Redesigning a minibinder against a Thanatephorus cucumeris DRBM protein

The target was a DRBM domain-containing protein from Thanatephorus cucumeris.

Target sequence: MVYKTTPGVRRKLHNRYLFHSIELTHPLAQFLSSPSMPSPYKFEDPSDKSYSAQLQECSERHKFVLEQRLITRPENGRDVHKFYFIIDGIPYTQHTATSTSTVKEAKNEAAGFIINSGILKKFTG

Starting minibinder sequence: MSVEEKRALIKKLDKEFEKMKKEYGKEFLKELKKEGIPFDSSIEWVYDDLMIELDAELYSQYFQ

Predicted complex (target, then binder):
């Protein structure tokens, strides 16, 4: 029952927000160029340096903005964490980590998804 | 564009998108109440997934 009602509500409100967001315009060209290119960050085995630490170091070397989103909900007596990164304003929600243990674990898993997906090539060269 | 300039632009857009997501959330809750659907743990996850999807939708209009 819930799932049948939710899509209709979502579609109605989604169209409303599309109209509002048209007024927030900035050209994407502002993010297309970088000053001089450092050598690409070399990713290491996560047992030596966590994925999250490597992603942070990569962002510092290649000068891209790294932000995060975390949602935590209790479920069956445990916290469930959903975590994804936002890179230069682009939310990588297709690489959301879900963890039933710690936020740190969810963050490292999400960072691993980013590193192993190949998307960082457009930021590192 | 410098990292500082990128961060400032993203922060400005983030503030506007947070306002839109909050307003969307209020309307979603109104529609649930109208339909007689209780806000339980399964709906909380649907709400969170909608907020994540809305994040992707709003940012894609400006960064792609």
């Amino acid at each position: 029952m819930v799932y049948k009602t939710t899509p209709g509500v979502r579609r109605k409100l989604h169209n409303r927000y599309l109209f509002h967001s048209i007024e927030l315009t900035h050209p994407l060209a502002q993010f297309l160029s970088s000053p001089s290119m450092p050598s690409p960050y070399k990713f290491e085995d996560p047992s030596d340096k966590s994925y999250s630490a490597q992603l942070q170091e990569c962002s510092e070397r290649h000068k891209f903005v790294l932000e995060q989103r975390l949602i935590t909900r209790p479920e069956n007596g445990r916290d469930v964490h959903k975590f994804y990164f936002i890179i230069d304003g682009i939310p990588y929600t297709q690489h959301t980590a879900t963890s039933t243990s710690t936020v740190k674990e969810a963050k490292n898993e999400a960072a691993g998804f980013i590193i192993n997906s190949g998307i960082l090539k457009k930021f590192t060269g | 564009m410098s990292v500082e300039e990128k961060r400032a632009l993203i922060k400005k857009l983030d503030k506007e998108f947070e306002k839109m997501k909050k307003e969307y959330g209020k309307e979603f809750l109104k529609e649930l109440k109208k339909e007689g659907i209780p806000f339980d743990s399964s709906i909380e996850w649907v709400y969170d997934d909608l907020m994540i999807e809305l994040d992707a939708e709003l940012y894609s209009q400006y960064f792609q």

Every structure and every effect on binding described here was computed, and none was measured.

The first variant combined Val3→Pro and Leu54→His, and it was predicted to bind worse than the starting design. The binder's Val3 had rested against target Lys63, while Leu54 had no consistent partner. The variant could not be placed reliably on the target, so its contacts offered no explanation, and the parent sequence was kept.

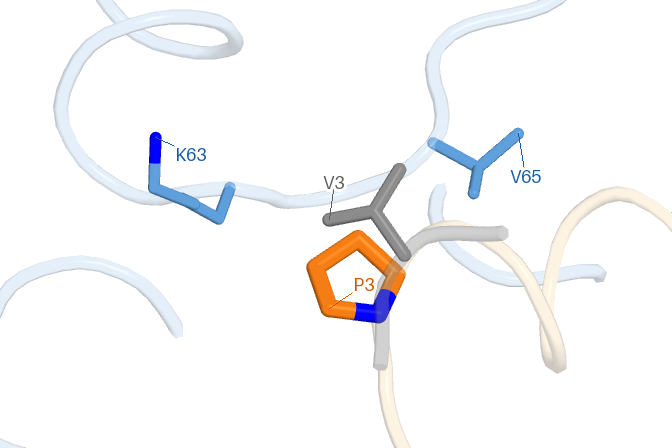
Val3→Pro overlaid on the parent pose near target Lys63 and Val65, with the old side chain gray, the new one orange and target residues blue. The close-ups each come from a single predicted structure, whose polar contacts are dashed; the text counts only contacts that most of the models share.

With Val46→Ile, Asp49→Glu and Asp55→Pro, predicted affinity fell, and the binding mode was uncertain. In the parent, Val46 had only grazed the target, Asp49 had formed a salt bridge with target Lys82, and Asp55 had bonded to target Arg69 and Tyr84. Proline lacks a backbone NH and may have disrupted the binder's second helix, although it was not tested alone.

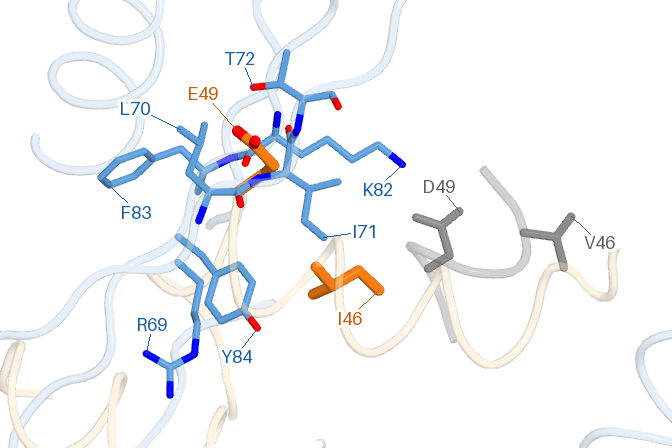
Val46→Ile and Asp49→Glu overlaid on the parent pose near target Arg69, Ile71, Lys82 and Tyr84.

Glu44→Asn together with Asp55→Lys was predicted to bind far better, and this variant became the parent sequence. Both mutations lay in the second helix. Asn44 gave up the glutamate's contact with target Arg73, and Lys55 exchanged the aspartate's bonds to target Arg69 and Tyr84 for contact with target Pro91, a ring that suits lysine's long hydrocarbon stem. The binder shifted, bringing its Trp45 against target Pro74 and ending a close approach between its Lys21 and the like-charged target Arg69. The new seating may have been worth more than the lost bonds.

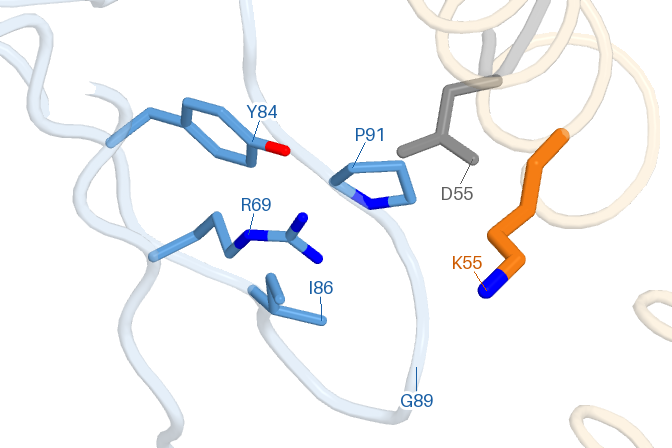
Asp55→Lys with target Arg69, Tyr84 and Pro91.

Next came Trp45→Glu and Leu58→Asn, a pair predicted to be strongly deleterious. Trp45 had covered target Arg73 and Pro74, and Leu58 had nestled among target Leu18, Ser21 and Ile22. No dependable pose emerged, plausibly because smaller polar side chains could not bury those surfaces.

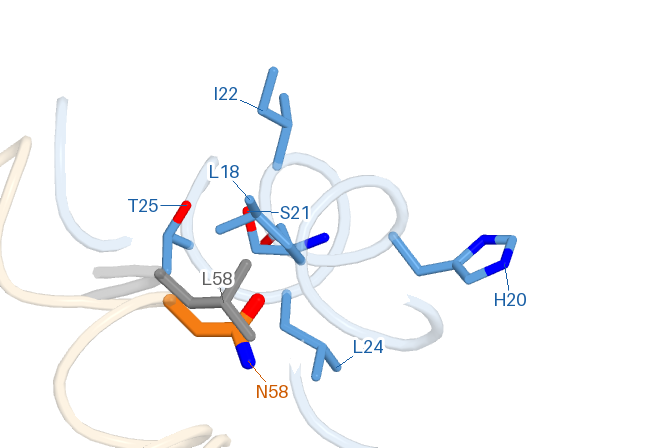
Leu58→Asn with target Leu18, Ser21 and Ile22.

A variant carrying Leu54→His and Phe63→Lys was predicted to bind better and replaced the parent. The pose moved again, and binder position 54 switched from target Tyr17 to Ile22. Near the binder's C-terminus, Phe63 had touched target Leu28, Phe31 and Ile90. Lys63 instead laid its stem against target Ile90 and Phe123 and formed a salt bridge with Asp88, a good chemical match for a greasy patch bordered by an acid. Since Leu54→His had also appeared in a losing variant, its own contribution was unclear.

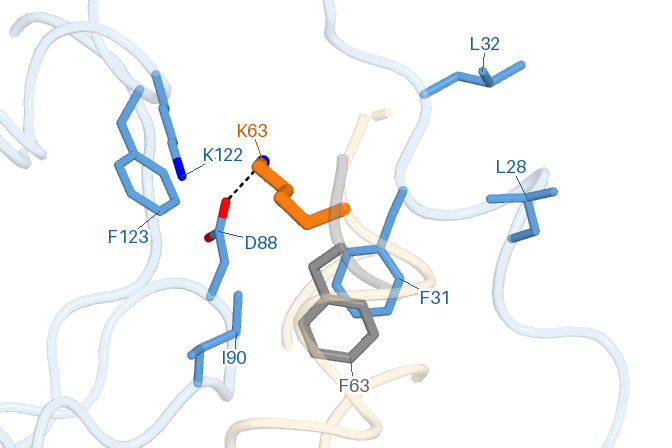
Phe63→Lys with target Leu28, Phe31, Asp88, Ile90 and Phe123.

Predicted affinity dropped sharply with Met1→Leu and Phe28→Lys, and the modelled complex was unreliable. Met1 had scarcely reached target Ser34, whereas Phe28, in the first helix, had leaned on target Leu13. Putting a charge against that hydrophobic residue seemed the likelier cause.

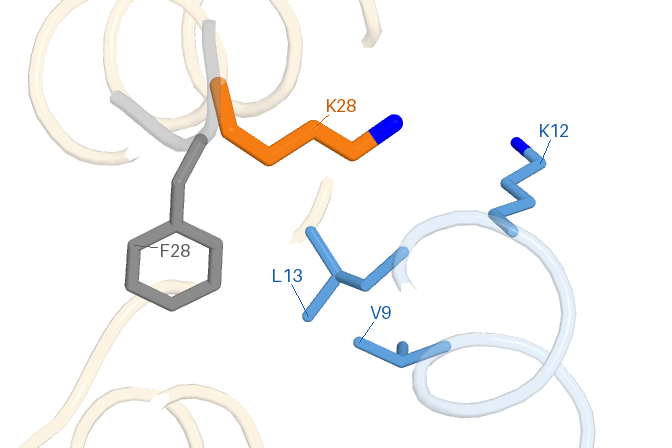
Phe28→Lys with target Val9, Lys12 and Leu13.

His54→Val with Lys55→Asp was predicted to bind far worse, with no trustworthy pose. His54 had touched target Ile22, and Lys55 target Pro91. Aspartate had found partners in the starting pose, but its short, charged side chain may have fitted poorly in the shifted one. Valine, which favors helices only weakly, could also have contributed.

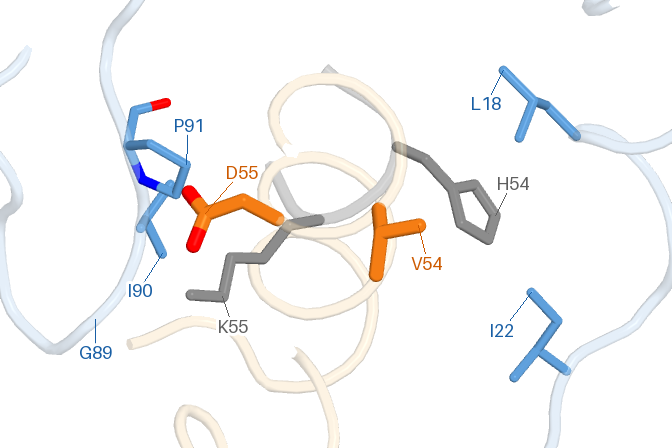
Lys55→Asp and His54→Val overlaid on the parent pose near target Leu18, Ile22 and Pro91.

The combination of Glu27→Asp, Tyr59→Lys and Ser60→Ala was predicted to be highly deleterious. Glu27 had contacted target Tyr17, Tyr59 had lain against target Leu24 and Gly89, and Ser60 had brushed target Ile90. Losing the aromatic ring was a plausible cause, but the variant's placement was too uncertain to tell.

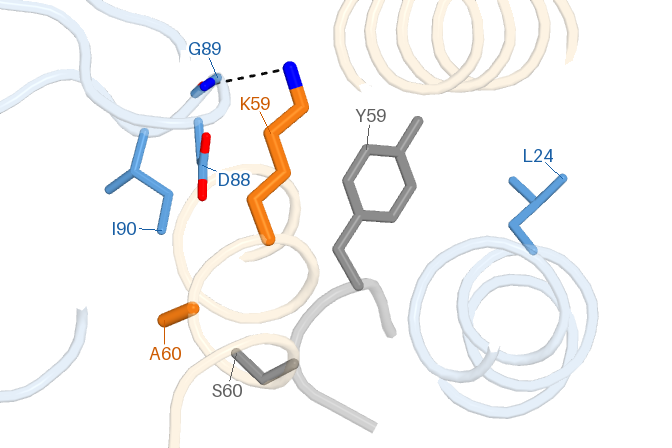
Tyr59→Lys and Ser60→Ala with target Leu24, Gly89 and Ile90.

Ile10→Val, Phe28→Tyr and Ile52→Met together lowered predicted affinity. Tyr28 added target Val9 to its contact with Leu13, and Met52 added target Thr93 to Pro91. The shorter Val10, however, kept target Asp88 and Gly89 but lost Val65, as did the binder's Lys6 and Arg7 when the pose shifted. A looser hold on Val65 may have outweighed the additions, and the parent was retained.

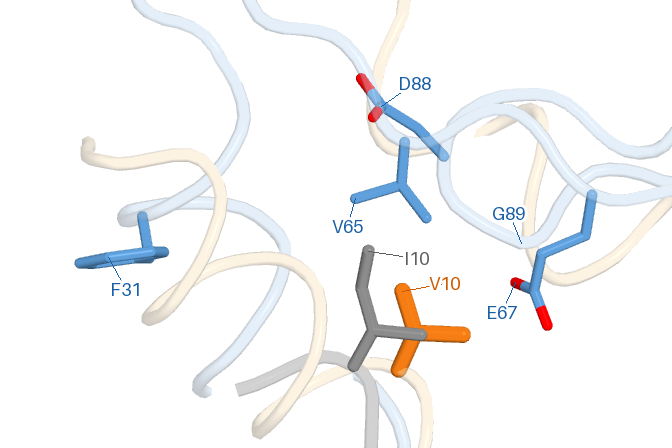
Ile10→Val with target Val65, Asp88 and Gly89.

Leu9→Val, Leu13→Ala and Ser42→Gln were jointly predicted to be beneficial and were carried forward. In the first helix, Leu9 had touched target Phe31, and Leu13 target Leu24. After a change of pose, Val9 and Ala13 both met target Pro27 and Leu28, with Val9 retaining Phe31, and the binder's Lys12 and Glu16 also reached Pro27. Less bulk apparently let this helix settle against the target's. Gln42 lost the serine's contact with target Tyr3.

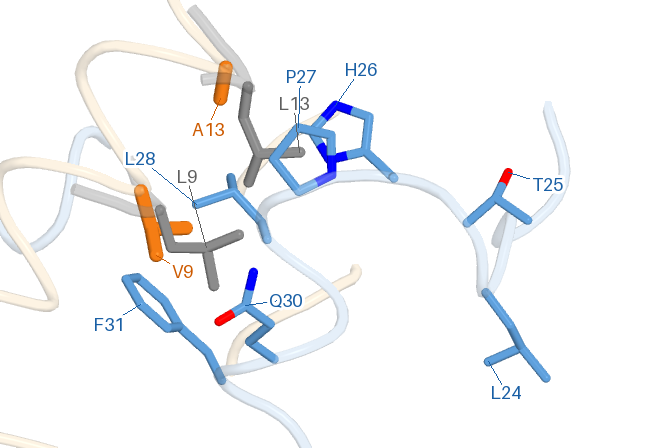
Leu9→Val and Leu13→Ala with target Leu24, Pro27, Leu28 and Phe31.

Reversing two of those mutations, through Val9→Leu and Gln42→Ser, was predicted to be neutral, and the parent stayed. Leu9 kept target Pro27 and Phe31 while trading Leu28 for Gln30, and neither residue at binder position 42 engaged the target consistently. This pointed to the remaining mutation, Leu13→Ala, as the main source of the preceding gain.

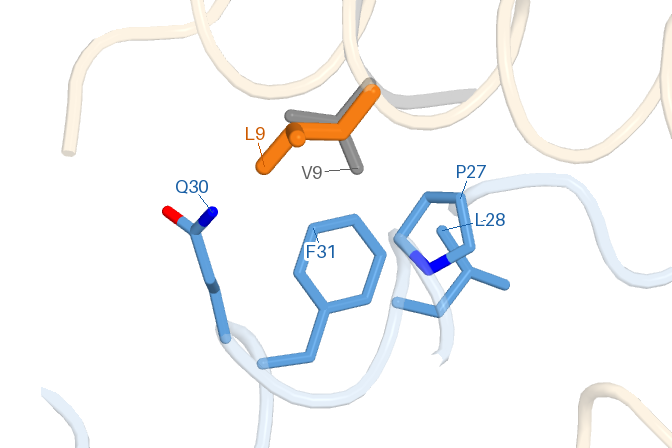
Val9→Leu with target Pro27, Leu28, Gln30 and Phe31.

The variant with Gln42→Ser, Ile43→Glu and His54→Leu was predicted to bind worse. Ile43 had skimmed target Thr5 and Thr6, and neither Ser42 nor Glu43 made lasting contact. His54 by then lay against target Tyr17; Leu54 kept that partner and added His14. Elsewhere, the binder's Lys12, Ala13 and Glu16 all left target Pro27, which may have accounted for the decline.

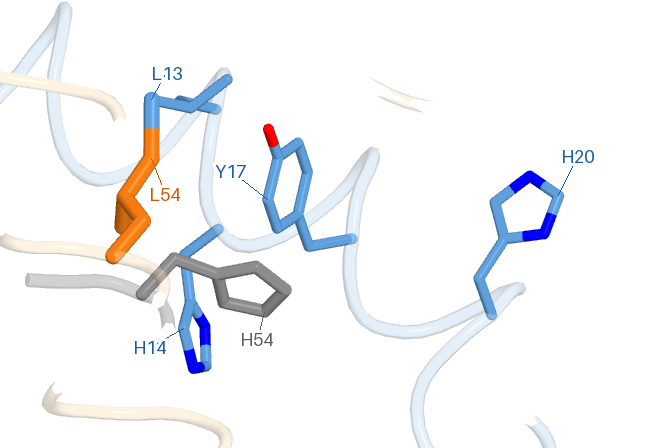
His54→Leu with target His14 and Tyr17.

A large fall in predicted affinity followed Phe28→Tyr and Asp48→Thr, and no convincing pose was found. Phe28 had sat against target Val9 and Leu13, while Asp48 lay just within reach of target Arg73. Tyrosine's hydroxyl may have been awkward beside that nonpolar patch, or threonine may have cost some attraction to the arginine.

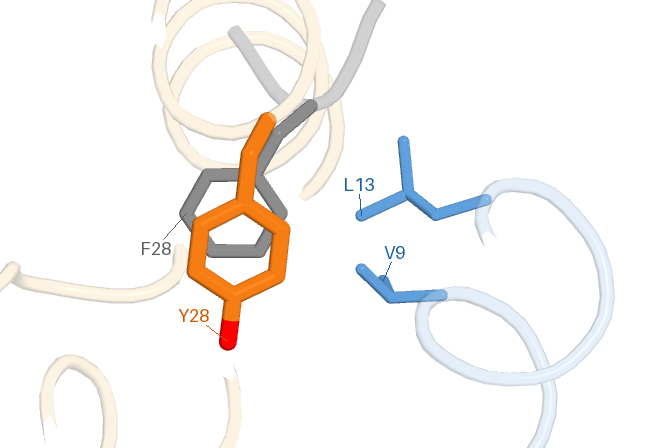
Phe28→Tyr with target Val9 and Leu13.

Glu16→Met and Glu35→Asp left predicted affinity about the same and were not adopted. Met16 touched target Pro27 as the glutamate had, suggesting that this contact did not need a charge. Binder position 35 remained peripheral, grazing target Thr5 instead of Val9.

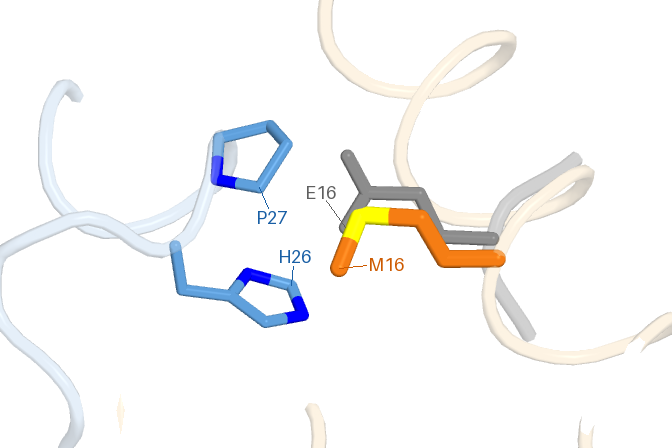
Glu16→Met with target His26 and Pro27.

Ile52→Leu with Tyr59→Phe was predicted to be neutral, so the parent stood. Leu52 extended from target Pro91 to Tyr84 and Thr93. Phe59 kept target Leu28 and swapped Gly89 for Ile90, suggesting that the hydroxyl was dispensable. The binder's Tyr24 gained hydrogen bonds to target His20 and the Arg16 backbone, but contacts with target Pro27 were lost, perhaps cancelling the benefit.

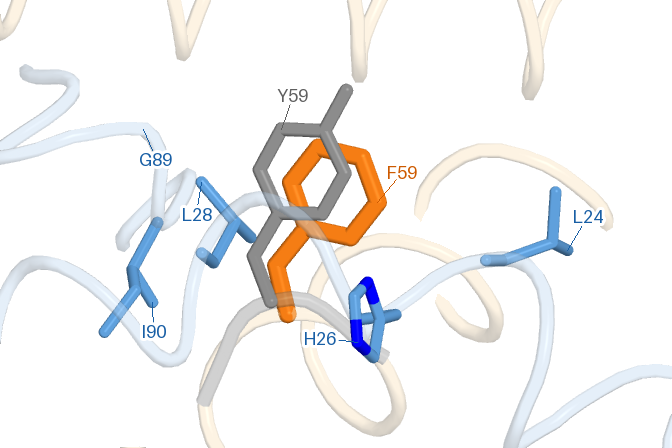
Tyr59→Phe with target Leu28, Gly89 and Ile90.

With Ile10→Val, Tyr24→Ile and Tyr47→Arg, the binder was predicted to bind much worse, and its pose was unresolved. Ile10 had spanned target Phe31, Val65, Asp88 and Gly89, Tyr24 had lain along target Arg16 and Tyr17, and Tyr47 had touched target Leu13. Each mutation shrank a side chain or added charge at a contact, so any could have been responsible.

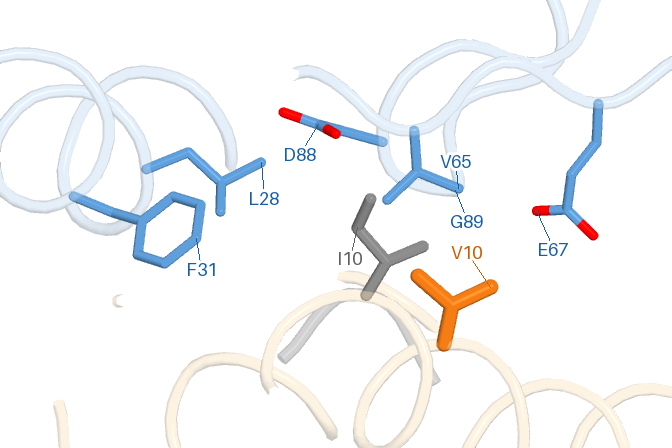
Ile10→Val with target Phe31, Val65, Asp88 and Gly89.

The best design overall carried Leu9→Val, Leu13→Ala, Ser42→Gln, Glu44→Asn, Leu54→His, Asp55→Lys and Phe63→Lys. It was predicted to bind far better than the start, with a confidently modelled interface.

Final sequence: MSVEEKRAVIKKADKEFEKMKKEYGKEFLKELKKEGIPFDSQINWVYDDLMIEHKAELYSQYKQ

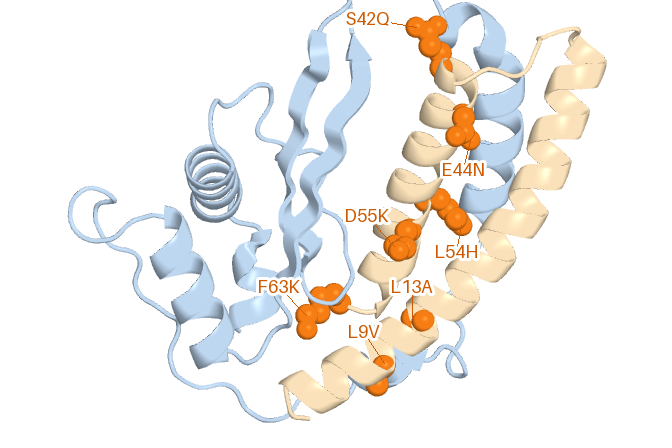
The whole final complex, with the target pale blue, the binder pale orange and side chains that differ from the start as orange spheres.

Along the binder's first helix, the predictions favored a small residue at position 13 against target Pro27 and Leu28, valine or leucine at 9 against Phe31, and isoleucine at 10 reaching Val65. They also favored keeping aromatic residues at binder positions 24, 28 and 47 over target Val9, Leu13, Arg16 and Tyr17, with Glu27 and Glu31 pairing with target Arg16 and Lys12.

In the second helix and tail, the preferred designs had Trp45 over target Arg73 and Pro74, His54 beside target Tyr17, an aliphatic residue at 52 and lysine at 55 against target Pro91, and an aromatic ring at 59 against target Leu28. Binder Lys63 suited the junction of target Asp88, Ile90 and Phe123.

The predictions argued against replacing the binder's aromatic residues at 28, 45, 47 and 59 with charged ones, putting tyrosine at 28, shortening Ile10, or placing proline or aspartate at 55. Those warnings came from combined mutations, so each remained an inference.